# A minibinder against a pyridoxamine 5'-phosphate oxidase domain protein

Target sequence: MATWQRFEDEAGGLATEVRRIFLASRGHVLATLRRDGSPRVSGVEVAFQGADLTFGSMLGARKAQDLARDGRFALHSTPAEGGDAKISGVAVELLAEGDSHLFRFDLAEVVHTALGEDGKHLLIRLWRPGLAVEEFRRY

Starting binder sequence: MTLEEQLKGFAEKLVKRGVTDLLPENTKKMYKIQKEFVKENGLDQKEFNHEVEDNHFPLLSYVEEAAKR

The predicted pose of the binder on its target:
């Protein structure tokens, strides 16, 4: 697992592009696990706060209860110019003031999908902590 | 009040109070305003909290619309 900062440090241009994609839209889709292990999807807005990618939740929110029980998540950006991004890992609650939850995303995997340079194929970039960015092309 | 009227009214209150997005930095302030909105309109707090969570994208759209005014 890695912080957002480690992703930036290791993945350079990929991290810059994924940040831009998440900033290009306000809402994104978060997947969490219900008590029985079945998936839940929720809308969230994310923010970059220091070294971390974060989201906030009101007390008692179902997604917050899910993450308190099992921190595994998947996050899909709203598609934007330059493609979309998917992140998975474990969400960890930070100490927040007041009547709300604040979660940090700890990253296990980041996938960026975009059109290739010719506009006629897919360019897929994959990062995992400690590994070089992998690049795949689908014609 | 229909759910649509409730969410639009909540969005208007958020914007009037300076909350024009649903970013994490606004979560605490949003929930304070949400509790006020529930009380002012005689709503059920638990039910409305669930509706707000379940309707994130419509609410975001209403906030963006209200913020343009």
């Amino acid at each position: 697992m890695a912080t957002w900062q480690r992703f930036e440090d290791e993945a350079g241009g990929l991290a810059t592009e994924v940040r831009r994609i998440f900033l290009a839209s306000r809402g994104h889709v978060l997947a969490t696990l219900r008590r029985d292990g079945s998936p839940r999807v929720s809308g969230v807005e994310v923010a970059f706060q220091g070294a971390d990618l974060t989201f906030g939740s009101m007390l008692g929110a179902r997604k917050a209860q899910d993450l308190a029980r099992d921190g595994r998540f998947a996050l899909h950006s709203t598609p934007a110019e330059g493609g979309d991004a998917k992140i998975s890992g474990v969400a960890v609650e930070l100490l927040a003031e007041g009547d709300s939850h604040l979660f940090r995303f700890d990253l296990a995997e980041v996938v960026h999908t975009a059109l290739g340079e010719d506009g006629k194929h897919l360019l897929i970039r994959l990062w995992r902590p400690g590994l070089a960015v992998e690049e795949f092309r689908r014609y | 009040m229909t759910l649509e009227e409730q969410l639009k009214g909540f969005a208007e209150k958020l914007v009037k109070r300076g909350v024009t997005d649903l970013l994490p930095e606004n979560t605490k302030k949003m929930y304070k305003i949400q509790k006020e909105f529930v009380k002012e309109n005689g709503l059920d707090q638990k039910e409305f909290n669930h509706e707000v969570e379940d309707n994130h994208f419509p609410l975001l759209s209403y906030v963006e619309e209200a913020a343009k005014r």

The target was a pyridoxamine 5'-phosphate oxidase N-terminal domain-containing protein from Actinomycetes, and the design was a helical minibinder of 69 residues. The site lay across several target strands and their neighbouring loops. A binder loop, residues 20 to 23, ran past target Arg26 and Glu45. The binder's second helix crossed target Phe55 to Met58, its third met target Arg62 and Lys63, and its fourth rested around target Val29 and Gly43.

All structures and effects on binding were computed with a model, and none was measured. Each variant was made from the baseline, the best design up to that point, and compared with it.

## The Arg62 region and the binder loop

The first variant changed binder leucine 22 to phenylalanine and glutamate 53 to aspartate. Leu22 had rested on target Glu45 and hydrogen-bonded to it through its own backbone. Glu53 had lain against target Ala61 and Arg62, bonded to the backbone of Arg62 and Lys63, and formed a salt bridge with Lys63. The pair scored below the baseline. Phe22 kept the leucine's contacts, while Asp53 kept the salt bridge but lost the Arg62 packing and the Lys63 backbone bond. Its shorter reach was a plausible cause, although neither swap was tested alone.

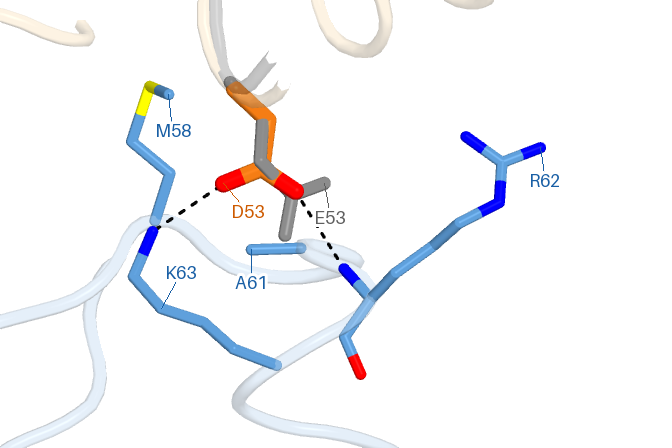
Binder glutamate 53 to aspartate beside target Ala61, Arg62 and Lys63, with the old side chain gray, the new one orange and target residues blue. In every panel, a dashed line is a polar contact in that particular model; the discussion ignores those that don't recur across predictions.

Next came binder leucine 23 to tyrosine with glutamate 53 to tyrosine. Leu23 had met target Glu45 through packing and a backbone hydrogen bond, and Glu53 had held target Arg62 and Lys63. This variant scored far below the baseline. The binder could not be placed reliably, so no new contacts could be read, and either bulky ring may have disturbed the fit.

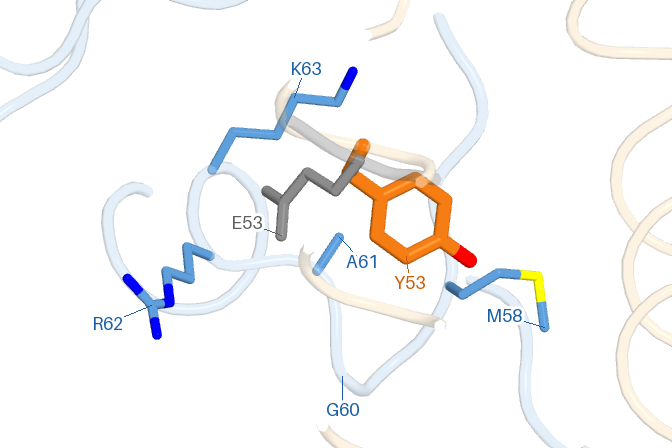
Binder glutamate 53 to tyrosine, with target Ala61, Arg62 and Lys63.

Binder leucine 23 to glycine was then paired with histidine 50 to tyrosine. Leu23 had leaned on target Glu45, and His50 had touched and hydrogen-bonded to target Arg62. The result scored above the baseline, and both swaps were carried forward. Gly23 retained only the backbone bond to Glu45, Tyr50 only the packing against Arg62, and binder His56 now reached Glu45. Glycine may have eased the loop's fit, but this variant could not divide the credit.

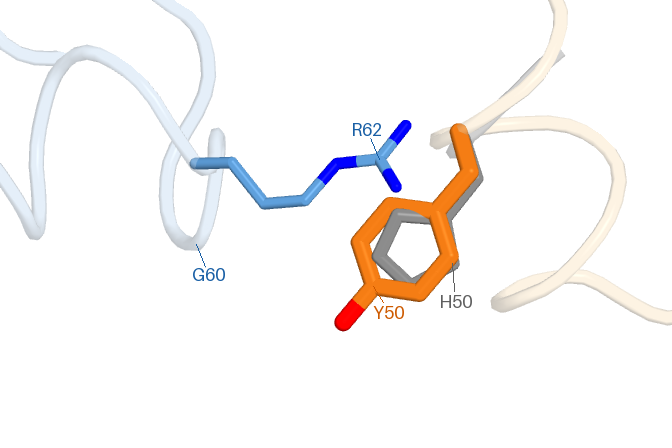
Binder histidine 50 to tyrosine, with target Gly60 and Arg62.

## The second helix and the loop beside Glu45

Binder valine 38 to threonine altered a second-helix residue that had no lasting contact with the target. It scored above the baseline and was kept. Thr38 did not engage the target either. Elsewhere, binder Thr27 and Met30 settled against target Met58, and binder Asp21 against target Glu45. Binder Leu22 lost its packing on Glu45, Gly23 its backbone bond to it, and Lys35 its salt bridge to target Asp99. A small shift of the helix was possible, but the contacts gave no direct explanation.

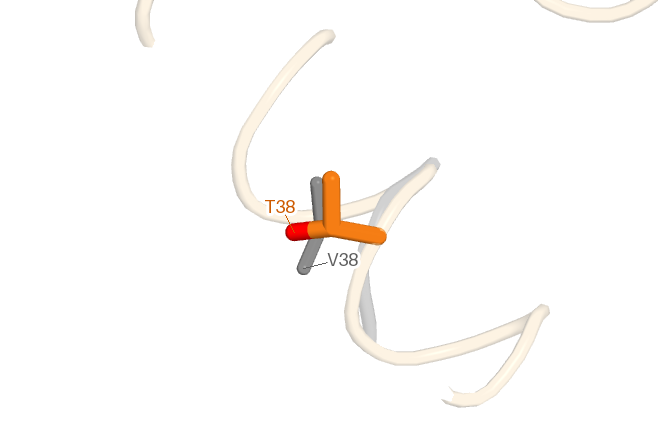
Binder valine 38 to threonine, with no target residue near enough to draw.

Binder glycine 23 to leucine restored the original side chain where glycine now only grazed target Glu45. The score fell below the baseline. Leu23 and its neighbour Leu22 both pressed against Glu45, while binder Asp21 lost its contact with that residue and a salt bridge to target Arg26. This single swap showed that glycine itself mattered, probably because the loop sat better without a side chain there.

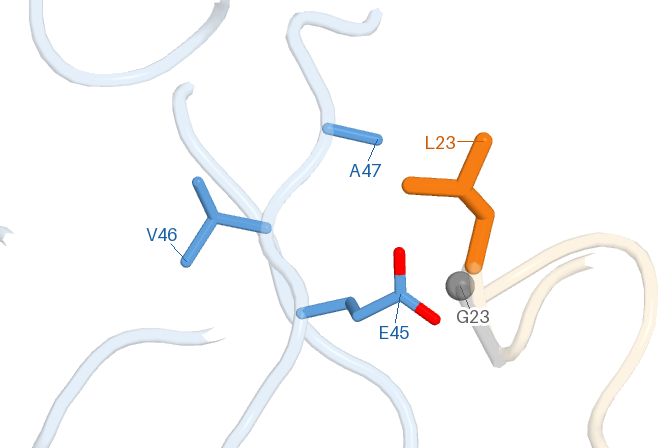
Binder glycine 23 to leucine, with target Glu45, Val46 and Ala47.

## Salt bridges to Arg26 and Arg62

On the binder's fourth helix, glutamate 64 to aspartate shortened a residue that formed a salt bridge with target Arg26. The variant scored about level with the baseline and was not adopted. Asp64 kept the bridge, perhaps because the long, flexible arginine could meet either acid.

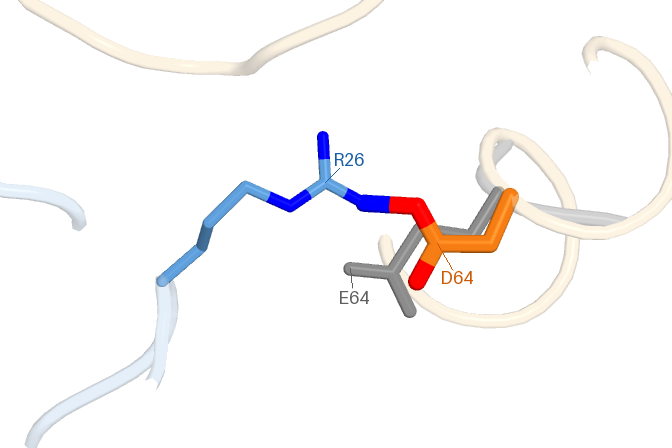
Binder glutamate 64 to aspartate, with target Arg26.

On the third helix, binder aspartate 54 to leucine replaced a charged partner of target Arg62. The score hardly moved, and the baseline stood. Leu54 made no persistent target contact, which suggested that the bridge had contributed little. Salt bridges open to water often barely repay the cost of desolvating their charges.

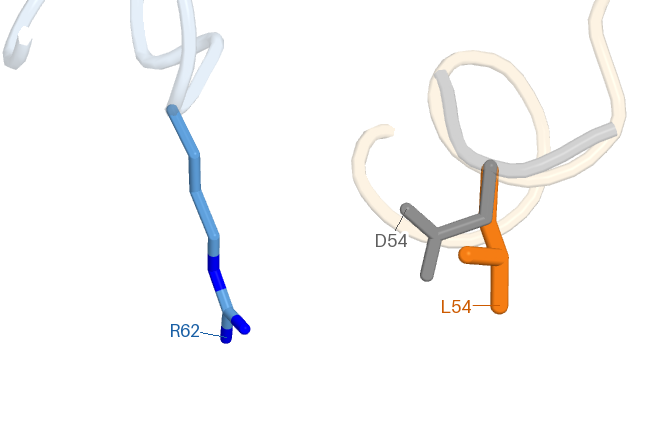
Binder aspartate 54 to leucine, with target Arg62.

## From the Phe55 strand to the Asp99 loop

Binder proline 24 to alanine changed the start of the second helix, where the ring had rested on target Ala47 and Phe55. It scored below the baseline. Ala24 only brushed target Gln49, Phe55, Gly56 and Leu102. Proline probably supplied both a nonpolar surface against the strands and a constrained backbone at the entry to the helix.

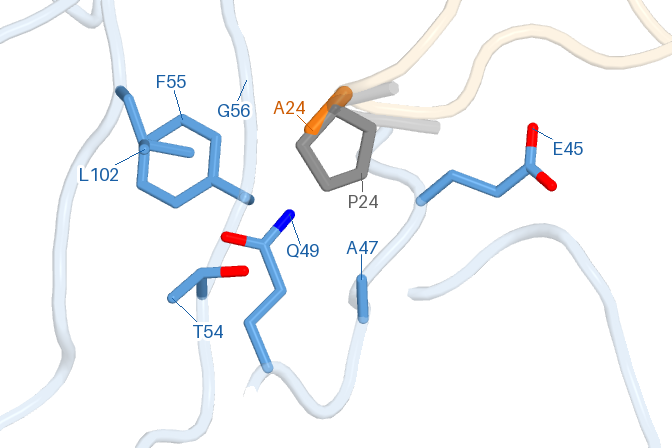
Binder proline 24 to alanine, with target Ala47, Gln49, Phe55, Gly56 and Leu102.

Another variant combined binder leucine 22 to asparagine with lysine 28 to leucine. The backbone of Leu22 had bonded to target Glu45, and Lys28 had made glancing contact with target Glu97, Asp99 and Ser100. Together the swaps scored below the baseline. Asn22 kept the backbone bond and Leu28 lay against target Gly98 and Asp99, but binder Asp21 lost its bridge to target Arg26, and binder His56 its bond to target Gly43. Removing a positive charge near an acidic loop may have hurt, though the two swaps were not separated.

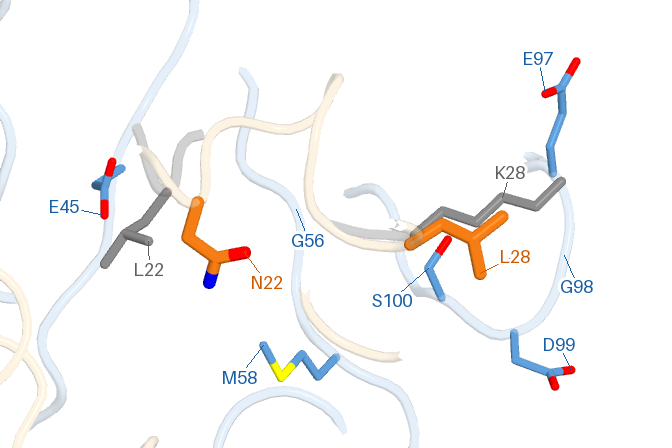
Binder lysine 28 to leucine and leucine 22 to asparagine, with target Glu45, Glu97, Gly98 and Asp99.

## Around Leu59 and Arg26

Binder asparagine 49 to phenylalanine replaced a third-helix side chain that hydrogen-bonded to the backbone of target Leu59. The variant came in below the baseline. Phe49 spread over target Met58, Gly60 and Ala61, but the bond was gone, and binder Met30 and Tyr31 lost touch with target Met58 and Leu59, respectively. The added nonpolar surface apparently did not repay these losses.

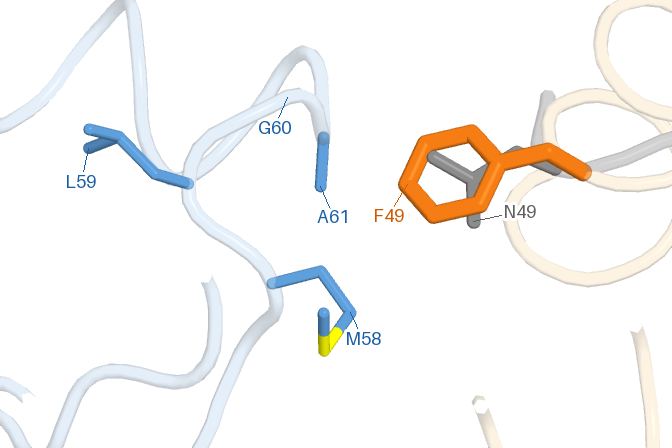
Binder asparagine 49 to phenylalanine, with target Met58, Leu59, Gly60 and Ala61.

Binder aspartate 21 to proline was tried with leucine 60 to tyrosine. Asp21 had touched target Arg26 and Glu45, pairing with the former's charge while lying near the latter's like charge, and Leu60 had rested on Arg26. The combination scored far below the baseline. Pro21 scarcely reached either residue, while Tyr60 shifted to target Gly27 and Glu45 and bonded to the Glu45 backbone. Reduced contact with Arg26 or a stiffened loop could have been responsible, and neither swap could be blamed alone.

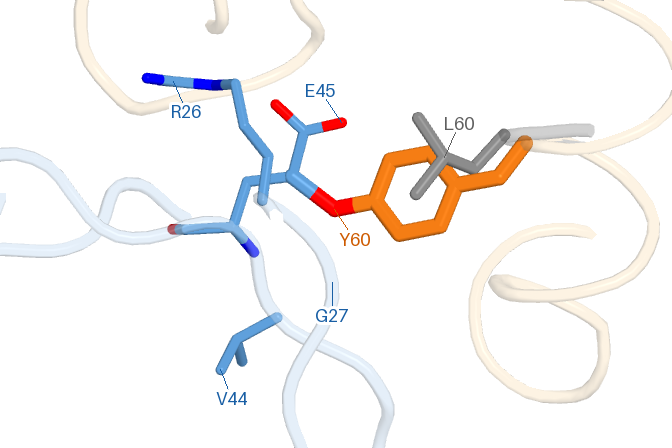
Binder leucine 60 to tyrosine, with target Arg26, Gly27, Val44 and Glu45.

Binder asparagine 49 to aspartate put an acid of similar shape in place of the amide bonded to target Leu59. This scored below the baseline. Asp49 touched target Met58 without making the bond, and binder Thr27 and Met30 lost their hold on Met58. Asparagine's side chain can donate a hydrogen bond, whereas those of aspartate and phenylalanine cannot, which offered one likely reason for both results here.

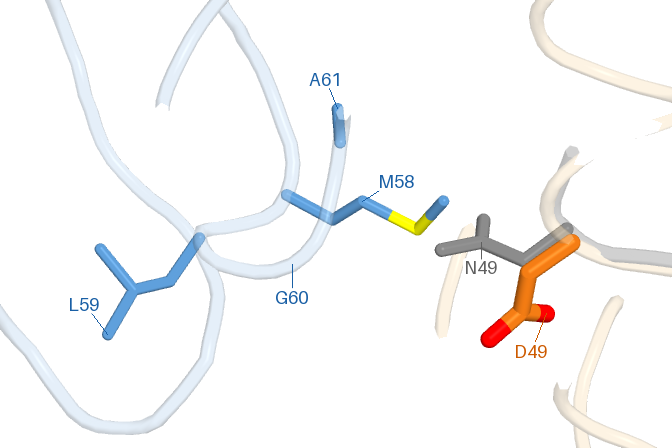
Binder asparagine 49 to aspartate, with target Met58, Leu59, Gly60 and Ala61.

## The stretch from Met58 to Arg62

Binder tyrosine 31 to phenylalanine accompanied tyrosine 50 to asparagine. Tyr31 had covered target Met58, Leu59 and Asp99, and Tyr50 had lain along target Arg62. The variant scored on a par with the baseline and was set aside. Phe31 kept the same partners, and Asn50 stayed against Arg62 and added a bond from its own backbone. Salt bridges also appeared from binder Lys35 to target Asp99 and from binder Glu53 to Arg62. The Tyr31 hydroxyl seemed dispensable, unless the swaps offset each other.

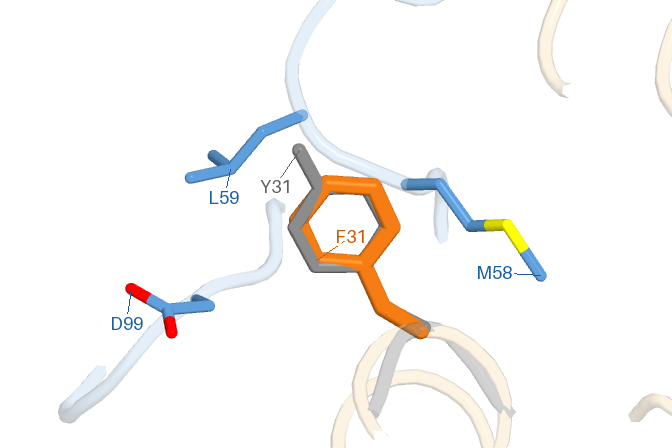
Binder tyrosine 31 to phenylalanine, with target Met58, Leu59 and Asp99.

Binder tyrosine 50 to histidine put the starting residue back at the contact with target Arg62. The score was essentially unchanged, and tyrosine stayed. His50 lay against the arginine as well, suggesting that the earlier gain from the paired swaps at 23 and 50 had come mainly from the glycine.

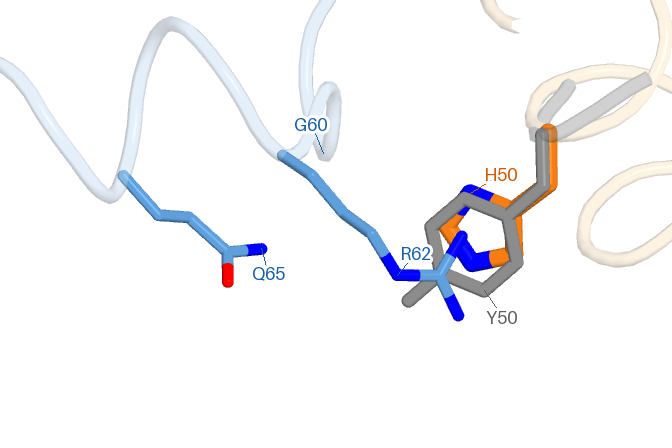
Binder tyrosine 50 to histidine, with target Gly60, Arg62 and Gln65.

Binder glutamine 34 to methionine changed a second-helix residue that had only skimmed target Met58. It scored above the baseline and was carried forward. Met34 packed against Met58, and binder Val52 joined it there. A flexible nonpolar chain probably suited the target methionine better than a polar amide, extending the cover provided by binder Thr27, Met30 and Tyr31.

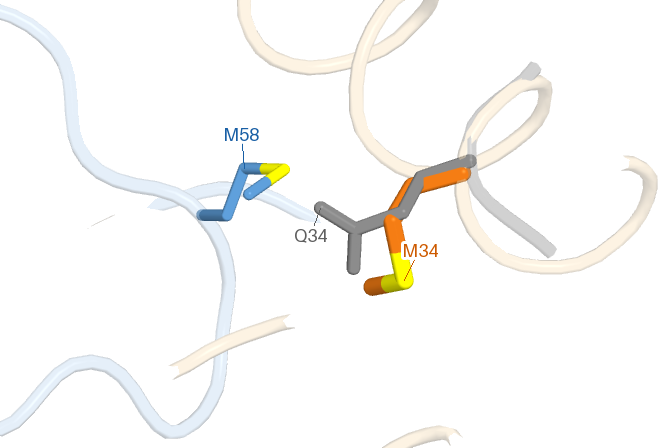
Binder glutamine 34 to methionine, with target Met58.

The next variant joined binder methionine 30 to leucine with leucine 60 to tryptophan, at residues touching target Met58 and Arg26, respectively. It scored below the new baseline. Both replacements kept those partners, but binder His56 lost its hydrogen bond to the backbone of target Gly43, and binder Asp21 its packing on target Glu45. The large tryptophan may have nudged the fourth helix, although an effect of Leu30 could not be excluded.

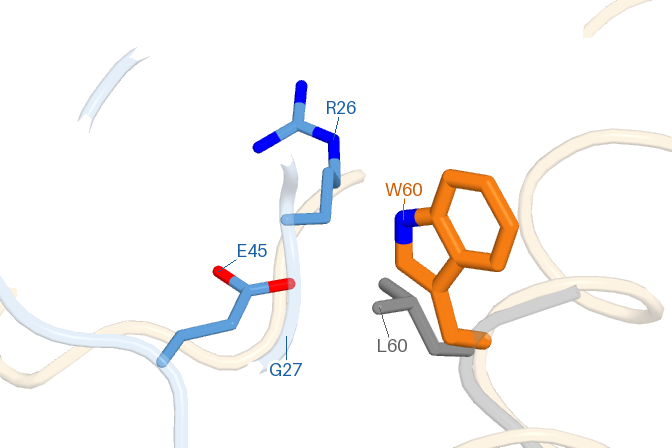
Binder leucine 60 to tryptophan, with target Arg26, Gly27 and Glu45.

## Opposite Arg62 and Glu45

Binder tyrosine 50 to tryptophan enlarged the ring lying on target Arg62. The variant scored about even with the baseline and was not retained. Trp50 kept that contact and added a hydrogen bond to the backbone of target Gly60, apparently for little net benefit.

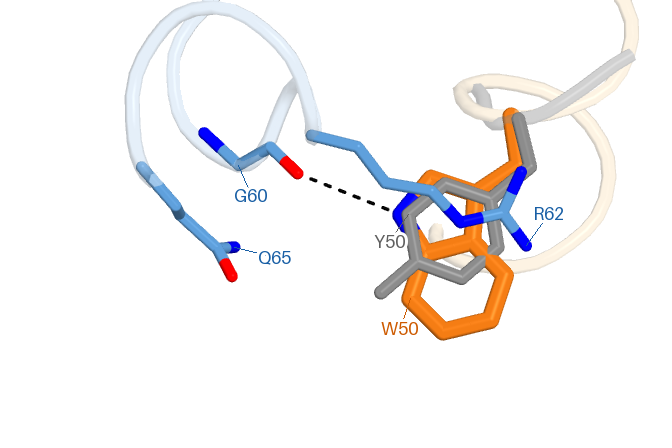
Binder tyrosine 50 to tryptophan, with target Gly60, Arg62 and Gln65.

Binder tyrosine 50 to aspartate exchanged the ring beside target Arg62 for a negative charge. It scored neither clearly above nor below the baseline, which kept its tyrosine. Asp50 met Arg62 through packing, a salt bridge and a bond from its own backbone. With such different residues faring alike, the side chain here probably mattered little.

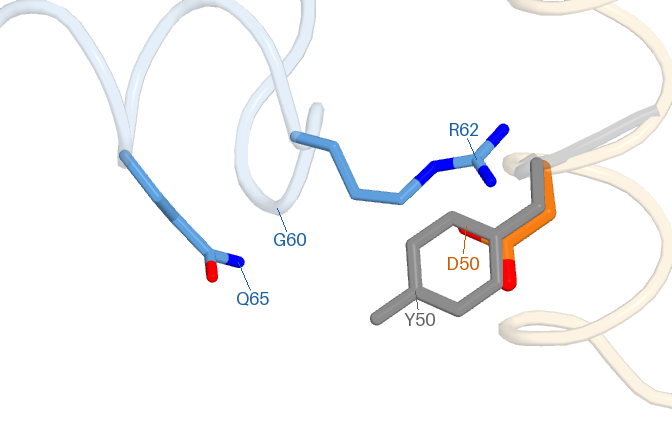
Binder tyrosine 50 to aspartate, with target Gly60, Arg62 and Gln65.

Binder glycine 23 to histidine added a side chain where the loop had lightly touched target Glu45. The score dropped far below the baseline. His23 bonded to Glu45 through its backbone, and binder Leu22 and Pro24 gained contact with target Glu45 and Val46, respectively, while binder Asp21 lost its packing on Glu45. As with leucine, a side chain here probably forced the loop into a less favorable arrangement.

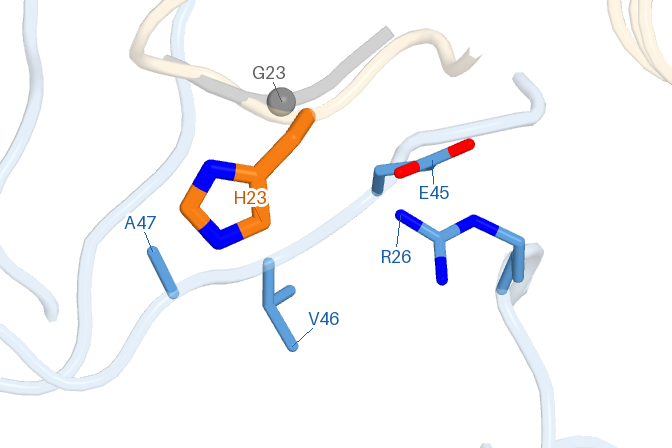
Binder glycine 23 to histidine, with target Arg26, Glu45, Val46 and Ala47.

## The whole interface

The best design carried leucine 23 to glycine, glutamine 34 to methionine, valine 38 to threonine and histidine 50 to tyrosine. It scored far above the starting design, and its interface was predicted with confidence.

Final binder sequence: MTLEEQLKGFAEKLVKRGVTDLGPENTKKMYKIMKEFTKENGLDQKEFNYEVEDNHFPLLSYVEEAAKR

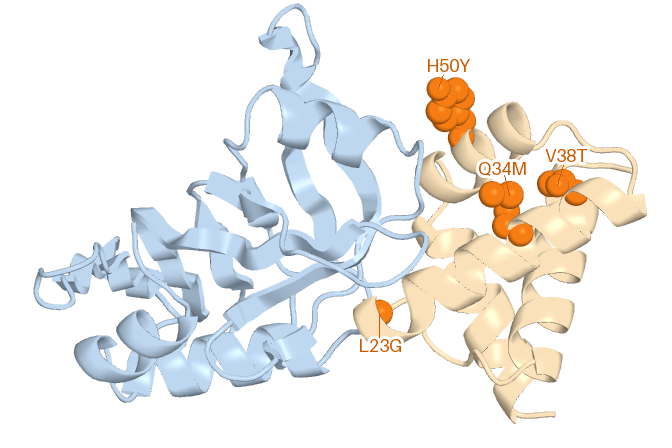
The whole final complex, with the target pale blue, the binder pale orange and the side chains that differ from the start as orange spheres.

The predictions favored a largely nonpolar enclosure for target Met58, built from binder Thr27, Met30, an aromatic ring at 31, Met34 and Val52. They also favored glycine at binder position 23, proline at 24 against target Ala47 and Phe55, and asparagine at 49 bonding to the backbone of target Leu59. Threonine was preferred to valine at binder position 38 without any steady target contact.

Binder His56 and Phe57 lay around target Gly43 in both the starting and final designs, but were never varied. Support for a full-length glutamate at binder position 53, facing target Arg62 and Lys63, came only from paired swaps, as did support for binder Asp21 and Leu60 beside target Arg26. Binder positions 50, 54 and 64 tolerated every replacement tried.

For predicted binding, the binder changes to avoid were bulky side chains at 23, loss of the proline ring at 24, loss of the amide at 49 and, less certainly, large aromatics at 53 or 60.